# Design review: a minibinder for a Xanthomonadales DUF1249 protein

The site on this DUF1249 domain-containing protein from Xanthomonadales posed a problem of mixed chemistry. Its helices presented a largely hydrophobic patch, while the neighboring strands and loops interspersed tyrosines with acidic and basic side chains. A 92-residue minibinder had to meet both surfaces, mainly through its third and fourth helices.

Target sequence: MSEILDRPTSVLPSRFGYLMGLYAENYARLARLFAPHRLEAGHYVSDPGDGIQVHMHVLERHRYTLELDLSYGFVDERTGLPTPSAQLRMYTDAKQAEAWHCEPGRHLWQVLGPFPEARTVMQHRLRMNSFLNRWLEYLAEQGHSIGTLQRIDEPPKVRYA

Starting binder sequence: DELLEILDDVEELEGEITNDEARRLLRQLKAGKRRYRRLVDSGADDDDIAEAKITIHFLFFEFYETVNKYEPDGVVDRLSKLWKRHLRYMMR

The two are predicted to dock like this:
Amino acid sequence: MSEILDRPTSVLPSRFGYLMGLYAENYARLARLFAPHRLEAGHYVSDPGDGIQVHMHVLERHRYTLELDLSYGFVDERTGLPTPSAQLRMYTDAKQAEAWHCEPGRHLWQVLGPFPEARTVMQHRLRMNSFLNRWLEYLAEQGHSIGTLQRIDEPPKVRYA
Amino acid sequence: DELLEILDDVEELEGEITNDEARRLLRQLKAGKRRYRRLVDSGADDDDIAEAKITIHFLFFEFYETVNKYEPDGVVDRLSKLWKRHLRYMMR
């Protein structure tokens, strides 16, 4: 399974097609799991009863897009960063969900030169969105659903793992 | 060339784009279009052309998201149609 994502290939279009498939599947999984596109902006917690909560923050809602974060709320003591976590955009018109990194993204223009290698960007996107795909499946398997999701008034406190 | 037609239509929105980040991304998208056109016109290798198309896609993703955040619904609706057209093109 990971071999497909790591396979050395010169055929960028087929890897791009695979990435677009991940975006569509991640949208479907996220929509089925918590339906964030139907929620107001705010903080949510899902607790399936096993003691491992998922925190969701719906940040901004726009006409065809929304931004949200998912995390377990654990903080890596070494880095001070949530782990695991994902920053997500959902595109409701095309039914695609894209995971972004927690680190401030290097936009293509932020790299010296106008066009960073598509191959490098592709590999980064493939890794992040393959992780998101597996993570959403795991959350569903652990019993997370709309039925376990609660809106909360304050951001949840982070926990050290 | 359908990608060039899509990008020309995107550029027609330029006068309606007011947000600084969206304008910067549109400039980068225009530069990507020029590079792609040069590669096609010069008969560049298929891998170089594919790389240029995918670079345009990532710029378009960023541009579209930024337009959704900051621009009026009329602009967003017009770009949404171009965005979906672009996705169909790239998938085929």
């Amino acid at each position: 399974m990971s071999e497909i994502l790591d396979r050395p290939t010169s055929v960028l279009p087929s890897r791009f097609g695979y990435l677009m498939g991940l975006y569509a599947e991640n949208y479907a999984r996220l929509a089925r799991l918590f339906a964030p596109h139907r929620l107001e902006a705010g903080h949510y917690v899902s607790d399936p009863g096993d003691g491992i909560q998922v925190h969701m923050h719906v940040l901004e809602r726009h006409r065809y897009t929304l931004e949200l974060d998912l995390s377990y709320g654990f903080v890596d003591e070494r880095t001070g960063l949530p782990t695991p976590s994902a920053q997500l955009r959902m595109y409701t018109d095309a039914k695609q969900a894209e995971a972004w990194h927690c680190e401030p993204g290097r936009h293509l223009w932020q790299v010296l030169g106008p066009f960073p290698e598509a191959r490098t960007v592709m590999q980064h996107r493939l890794r992040m969105n393959s992780f998101l795909n597996r993570w959403l499946e795991y959350l569903a398997e652990q019993g997370h659903s709309i039925g376990t999701l609660q809106r909360i008034d304050e951001p949840p406190k982070v926990r050290y793992a | 060339d359908e990608l060039l037609e899509i990008l020309d239509d995107v550029e027609e929105l330029e006068g309606e784009i007011t947000n600084d980040e969206a304008r910067r991304l549109l400039r980068q998208l225009k530069a990507g279009k020029r590079r792609y056109r040069r590669l096609v016109d010069s008969g560049a290798d298929d891998d170089d052309i594919a790389e240029a198309k995918i670079t345009i896609h990532f710029l378009f993703f960023e541009f579209y998201e930024t337009v959704n955040k900051y621009e009026p619904d009329g602009v967003v609706d017009r770009l949404s149609k171009l965005w979906k057209r672009h996705l169909r093109y790239m998938m085929r």

All structures and binding outcomes here were predicted by computation, and none was measured. Each trial applied script-chosen mutations to the incumbent, the best design up to that point, and was compared with it. Mutations always refer to the binder.

## Trial 1: D77Q

When introduced into the starting binder, D77Q was predicted to impair binding severely. On binder helix 4, D77 had formed a salt bridge with target R63 and a hydrogen bond with target Y64. Glutamine is longer and uncharged, so it probably served this loop poorly. The variant could not be placed reliably on the target and was dropped.

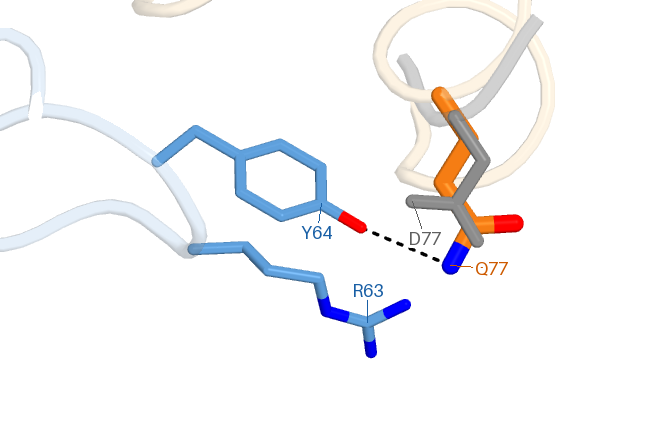
D77Q beside target R63 and Y64, with the old side chain gray, the new one orange and target residues blue. Throughout, dashed lines are the polar contacts of just the one model drawn; some don't hold up in repeat predictions, and the text doesn't count them.

## Trial 2: F58G

Predicted binding after F58G was far weaker. F58, on binder helix 3, had rested against target L19, V121, M122 and R125. Glycine leaves no side chain to cover that patch and also tends to destabilize helices. Either effect could explain why no convincing complex emerged.

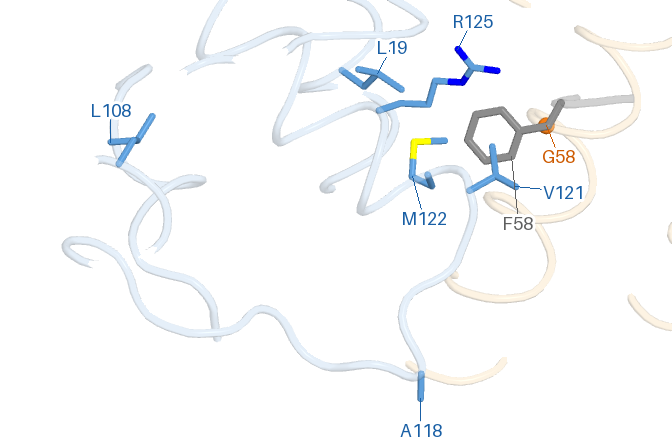
F58G among target L19, V121, M122 and R125.

## Trial 3: I54M/N68H

I54M/N68H registered as a large regression from the incumbent in modelled binding. On binder helix 3, I54 had nestled among target L12, F16, A118 and M122, while N68 had touched target T65 and hydrogen-bonded to the backbone of target Y64. The variant had no dependable binding geometry, and this trial alone could not apportion the blame.

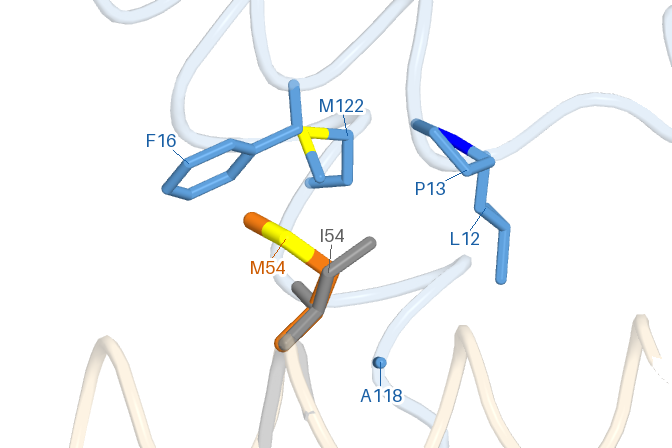
I54M near target L12, F16, A118 and M122, with the variant laid onto the earlier design's pose.

## Trial 4: K84L

Introducing K84L increased the binder's predicted affinity. On binder helix 4, lysine had lain against target D93, and leucine kept that contact while also reaching target A94. The lysine had made no salt bridge with the aspartate, so exchanging its charge for nonpolar contact with the loop plausibly cost little. K84L was carried forward.

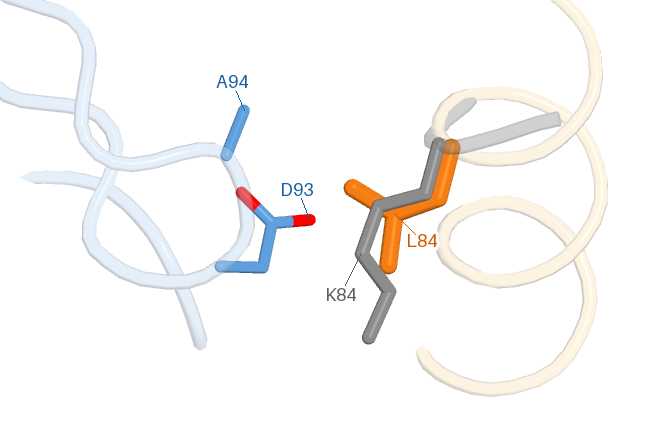
K84L beside target D93 and A94.

## Trial 5: N68T/V76Y

Placed in the new incumbent, N68T/V76Y was predicted to impair binding severely. Binder N68 had held the backbone of target Y64, and binder V76 had fitted against target R63 and Y64. Threonine may have been too short for that hydrogen bond, or tyrosine too bulky beside the loop. Neither mutation was isolated, and no trustworthy complex was obtained.

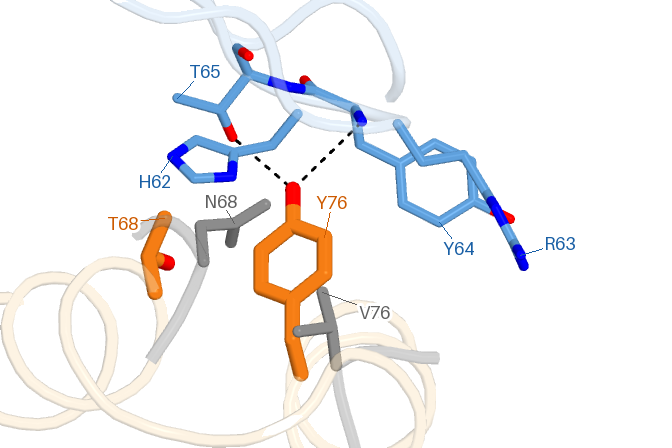
N68T/V76Y along target H62, R63, Y64 and T65.

## Trial 6: S80Y

Computed binding after S80Y was far weaker. The small serine on binder helix 4 had sat against target Y64 and hydrogen-bonded to target D93. Tyrosine carries its hydroxyl much farther out, on a ring that probably crowded the loops, although the variant's placement was too uncertain to confirm this.

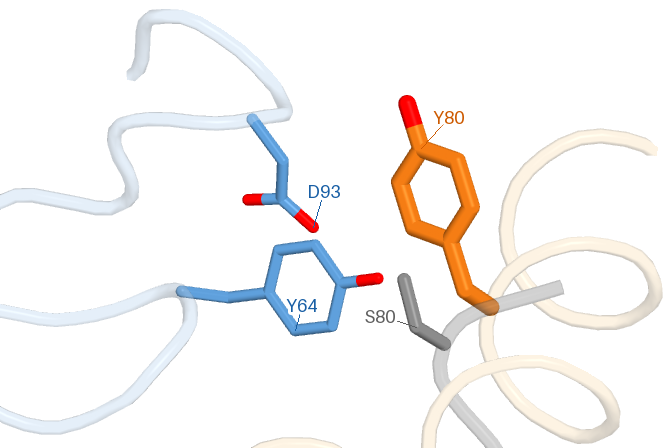
S80Y beside target Y64 and D93.

## Trial 7: I54K/N68E

I54K/N68E marked a large predicted regression from the incumbent. The binder adopted a different pose, in which its K54 formed a salt bridge with target E77 and its E68 made a backbone hydrogen bond with target R127. A charge facing the hydrophobic patch, or loss of the asparagine's hydrogen-bond donor, could have disfavored the original arrangement.

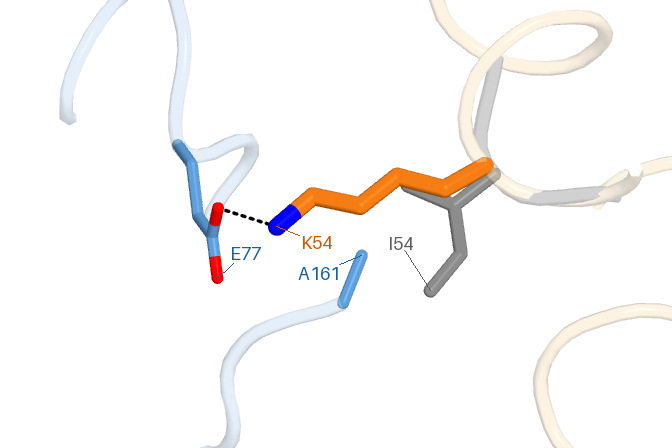
I54K with target E77 and A161, the old binder laid onto the new pose.

## Trial 8: I54M

Introducing I54M alone increased predicted affinity. Methionine kept contact with target F16, A118 and M122 and exchanged target L12 for R119. Nearby, binder E51 also left target L12 and gained hydrogen bonds to the backbone of target A118 and R119, despite approaching the like charge of target E117. A flexible, unbranched side chain may have let the helices settle together better.

I54M joined K84L in the incumbent. The result cast suspicion on N68H in trial 3, though that variant had also lacked K84L.

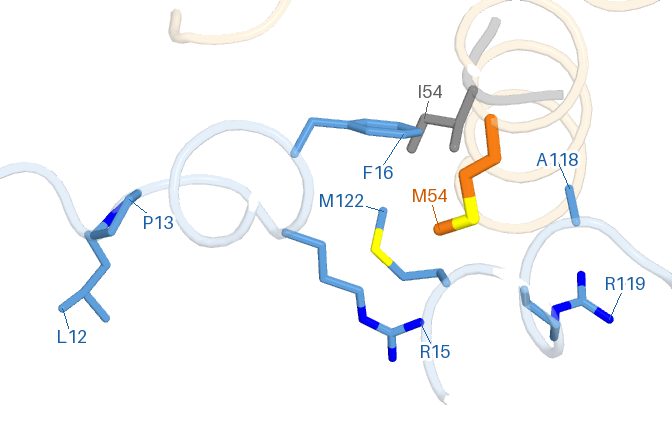
I54M among target L12, F16, A118, R119 and M122.

## Trial 9: F61Q/E65F

When introduced together, F61Q/E65F improved modelled binding. On binder helix 3, F61 had contacted target M20, Y23, Y91 and E98. Glutamine stayed against target Y91 and hydrogen-bonded to target E98 and R125. Binder E65 had touched target R89 but lay near the acidic target E67, whereas phenylalanine spread across target T65, E67, R89 and Y91. Binder E62 also gained a salt bridge with target R89, while some contacts elsewhere lapsed, including binder M54 with target A118.

The pair plausibly gave charged groups a polar partner and replaced repulsion with aromatic packing over the strands. Neither mutation could be credited alone, and both were carried forward.

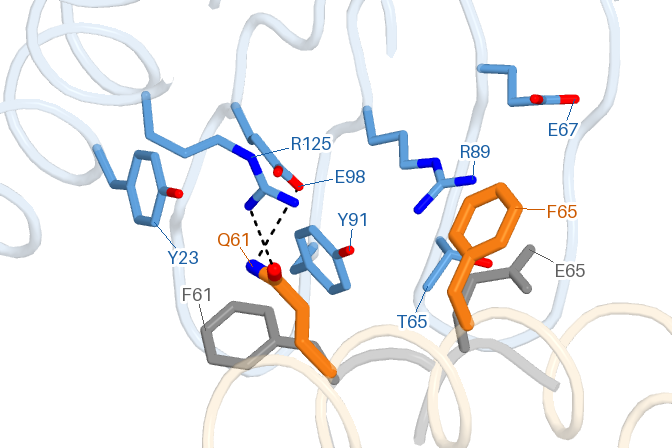
F61Q/E65F with target T65, E67, R89, Y91, E98 and R125.

## Trial 10: D47L

Predicted binding after D47L was about the same. The aspartate on binder helix 3 had only grazed target R119, and leucine merely brushed target T9, apparently burying too little surface to matter. Binder E51 lost its salt bridge with target R119 without evident cost. The incumbent stood.

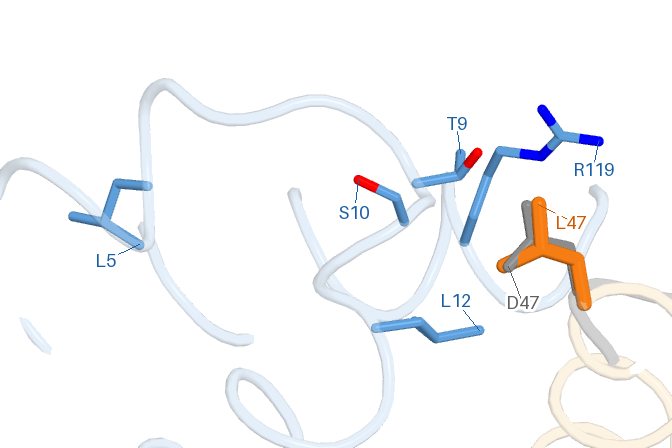
D47L near target T9, L12 and R119.

## Trial 11: Y64R

Y64R amounted to little change from the incumbent in computed binding. The binder's tyrosine had contacted target Y64 and Y91 and hydrogen-bonded to target D93. Arginine stayed against target Y91 and formed a salt bridge with target D93. Binder K69 gained a bridge to target E67, but binder Q61 and F65 lost contact with target Y91. New charge pairing may have offset lost packing, and the mutation was not kept.

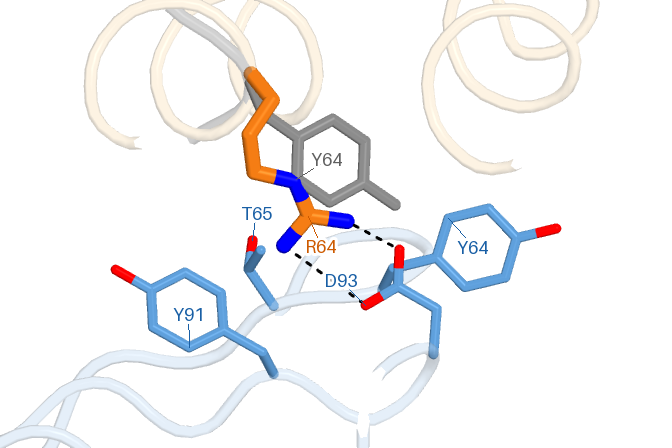
Binder Y64R beside target Y64, T65, Y91 and D93.

## Trial 12: A31F

Introducing A31F left predicted affinity essentially unchanged. A31, on binder helix 2, had touched target F115 in the starting design but had no consistent partner in the incumbent. The larger ring found none either, and binder Q61 lost its hydrogen bond to target E98. Alanine was retained.

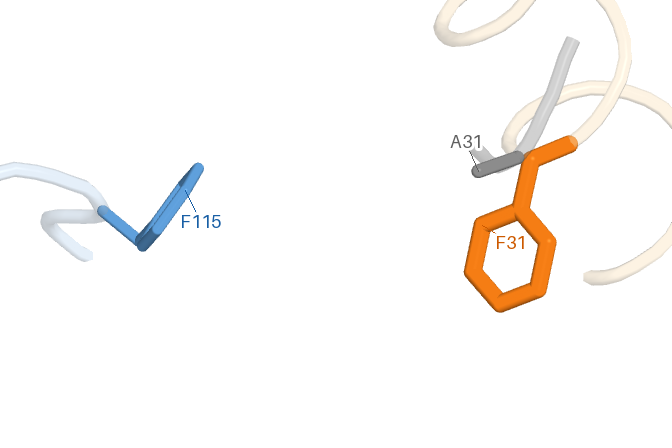
A31F with target F115.

## Trial 13: F58K/E62Y

Added to the incumbent, F58K/E62Y was predicted to impair binding severely. Binder F58 had covered target A118, V121, M122 and R125, and binder E62 had paired with target R89. No credible bound arrangement remained. Lysine seemed ill suited to a nonpolar patch bordered by arginine, and trial 2 had already suggested a need for the ring, but E62Y could also have contributed.

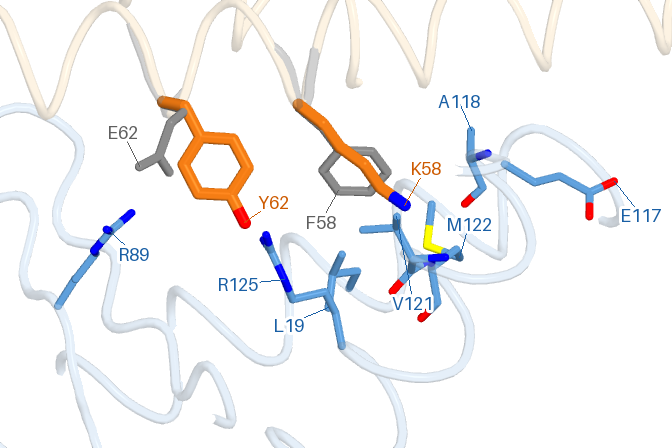
F58K/E62Y near target R89, V121, M122 and R125, with the variant laid onto the earlier design's pose.

## Trial 14: D47S/A50S

Modelled binding after D47S/A50S was much the same. Binder D47 had skimmed target R119 and binder A50 had touched target L12, but neither serine held a lasting contact. Binder E51 gained a hydrogen bond to the backbone of target R119, and binder M91 reached target F16. The lost contacts were presumably minor or compensated, and the incumbent remained.

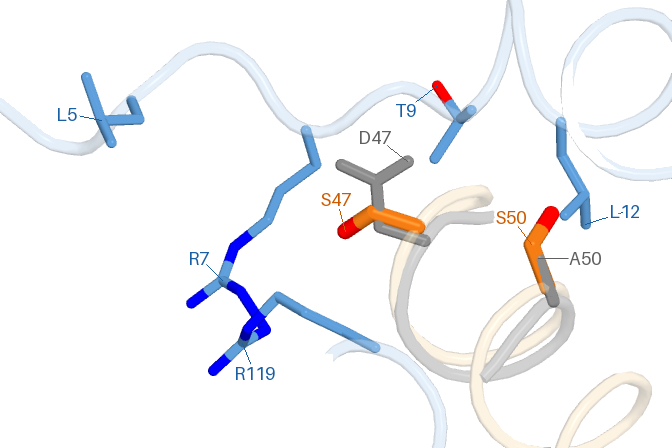
D47S/A50S near target T9, L12 and R119.

## Trial 15: K30R

K30R brought no appreciable predicted change from the incumbent. Neither side chain engaged the target consistently from binder helix 2, and the swap preserved the positive charge, which likely explained the tie. It was not adopted.

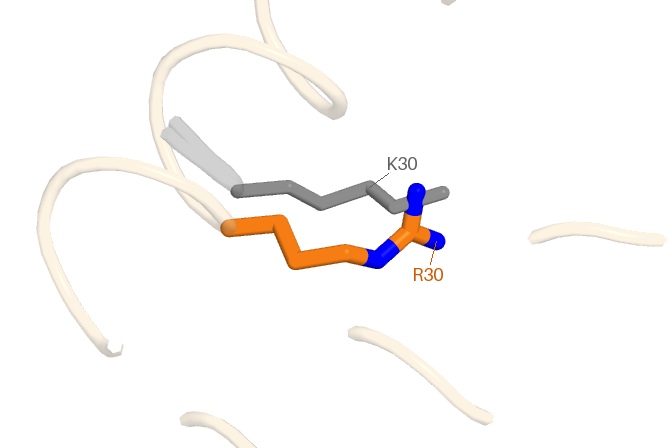
K30R, with no target residue close enough to be drawn.

## Trial 16: Q61R/E62D

Introducing Q61R/E62D left computed affinity about where it was. In place of glutamine's hydrogen bonds to target E98 and R125, arginine formed a salt bridge with target E98 and a hydrogen bond with target Q96, while lying against target Y23 and Y91. The shorter acid at binder position 62 preserved the bridge to target R89. This appeared to be an equivalent way of satisfying the same polar surface, and the incumbent stayed.

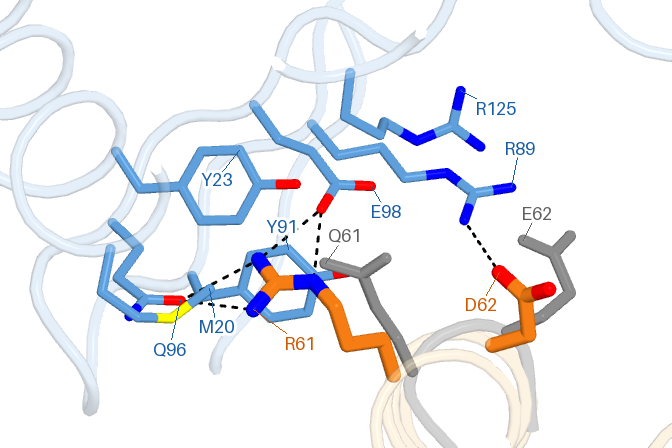
Q61R/E62D with target Y23, R89, Y91, Q96, E98 and R125.

## Trial 17: E51P

When introduced into the incumbent, E51P had little effect on predicted binding. Glutamate had formed a salt bridge with target R119 and a hydrogen bond to the backbone of target A118, whereas proline made only glancing contact with that alanine. Relief of repulsion from target E117 may have balanced the losses, and a position early in binder helix 3 may have made proline tolerable. It was not kept.

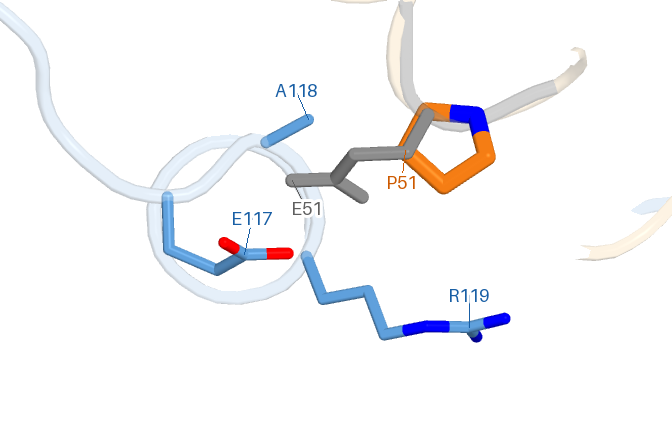
E51P near target E117, A118 and R119.

## The resulting design

The best design overall was the incumbent from trial 9, carrying I54M/F61Q/E65F/K84L. It was predicted to bind far better than the start, and its interface was modelled with confidence.

Final binder sequence: DELLEILDDVEELEGEITNDEARRLLRQLKAGKRRYRRLVDSGADDDDIAEAKMTIHFLFQEFYFTVNKYEPDGVVDRLSKLWLRHLRYMMR

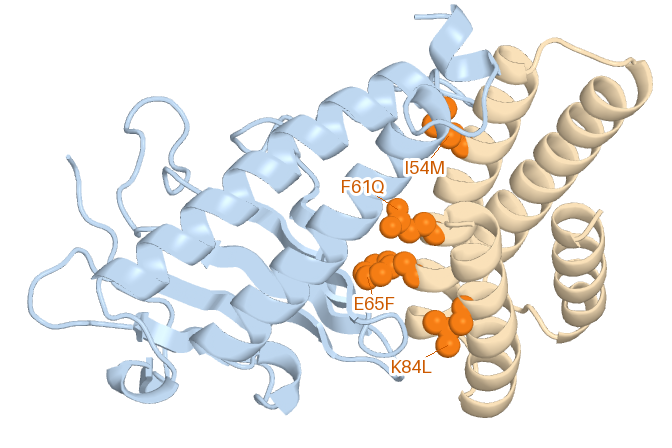
The whole final complex, with the target pale blue, the binder pale orange and the side chains of I54M/F61Q/E65F/K84L as orange spheres.

## What the predictions favored

Against the target's helices, the predictions favored substantial hydrophobic side chains: phenylalanine at binder position 58, over target V121 and M122, and methionine in preference to isoleucine at binder position 54.

Across the strands, they favored an aromatic ring at binder position 65 combined with a polar residue at 61 able to reach target E98. An acid at binder position 62 complemented target R89. The binder pairs Q61/E62 and R61/D62 served about equally.

At the loops, they favored compact binder residues: D77 to pair with target R63, S80 to hydrogen-bond with target D93, and probably N68 and V76 around target Y64. Leucine outperformed lysine at binder position 84, while binder position 64 accepted tyrosine or arginine.

The clearest things to avoid in the binder were stripping the side chain from F58, replacing D77 with a neutral amide and putting a bulky ring at S80. Lysine at 54 or 58, tyrosine at 62 or 76, and replacements of N68 were also suspect, though tested only in pairs. The mutations tried at binder positions 30, 31, 47, 50 and 51 made little predicted difference.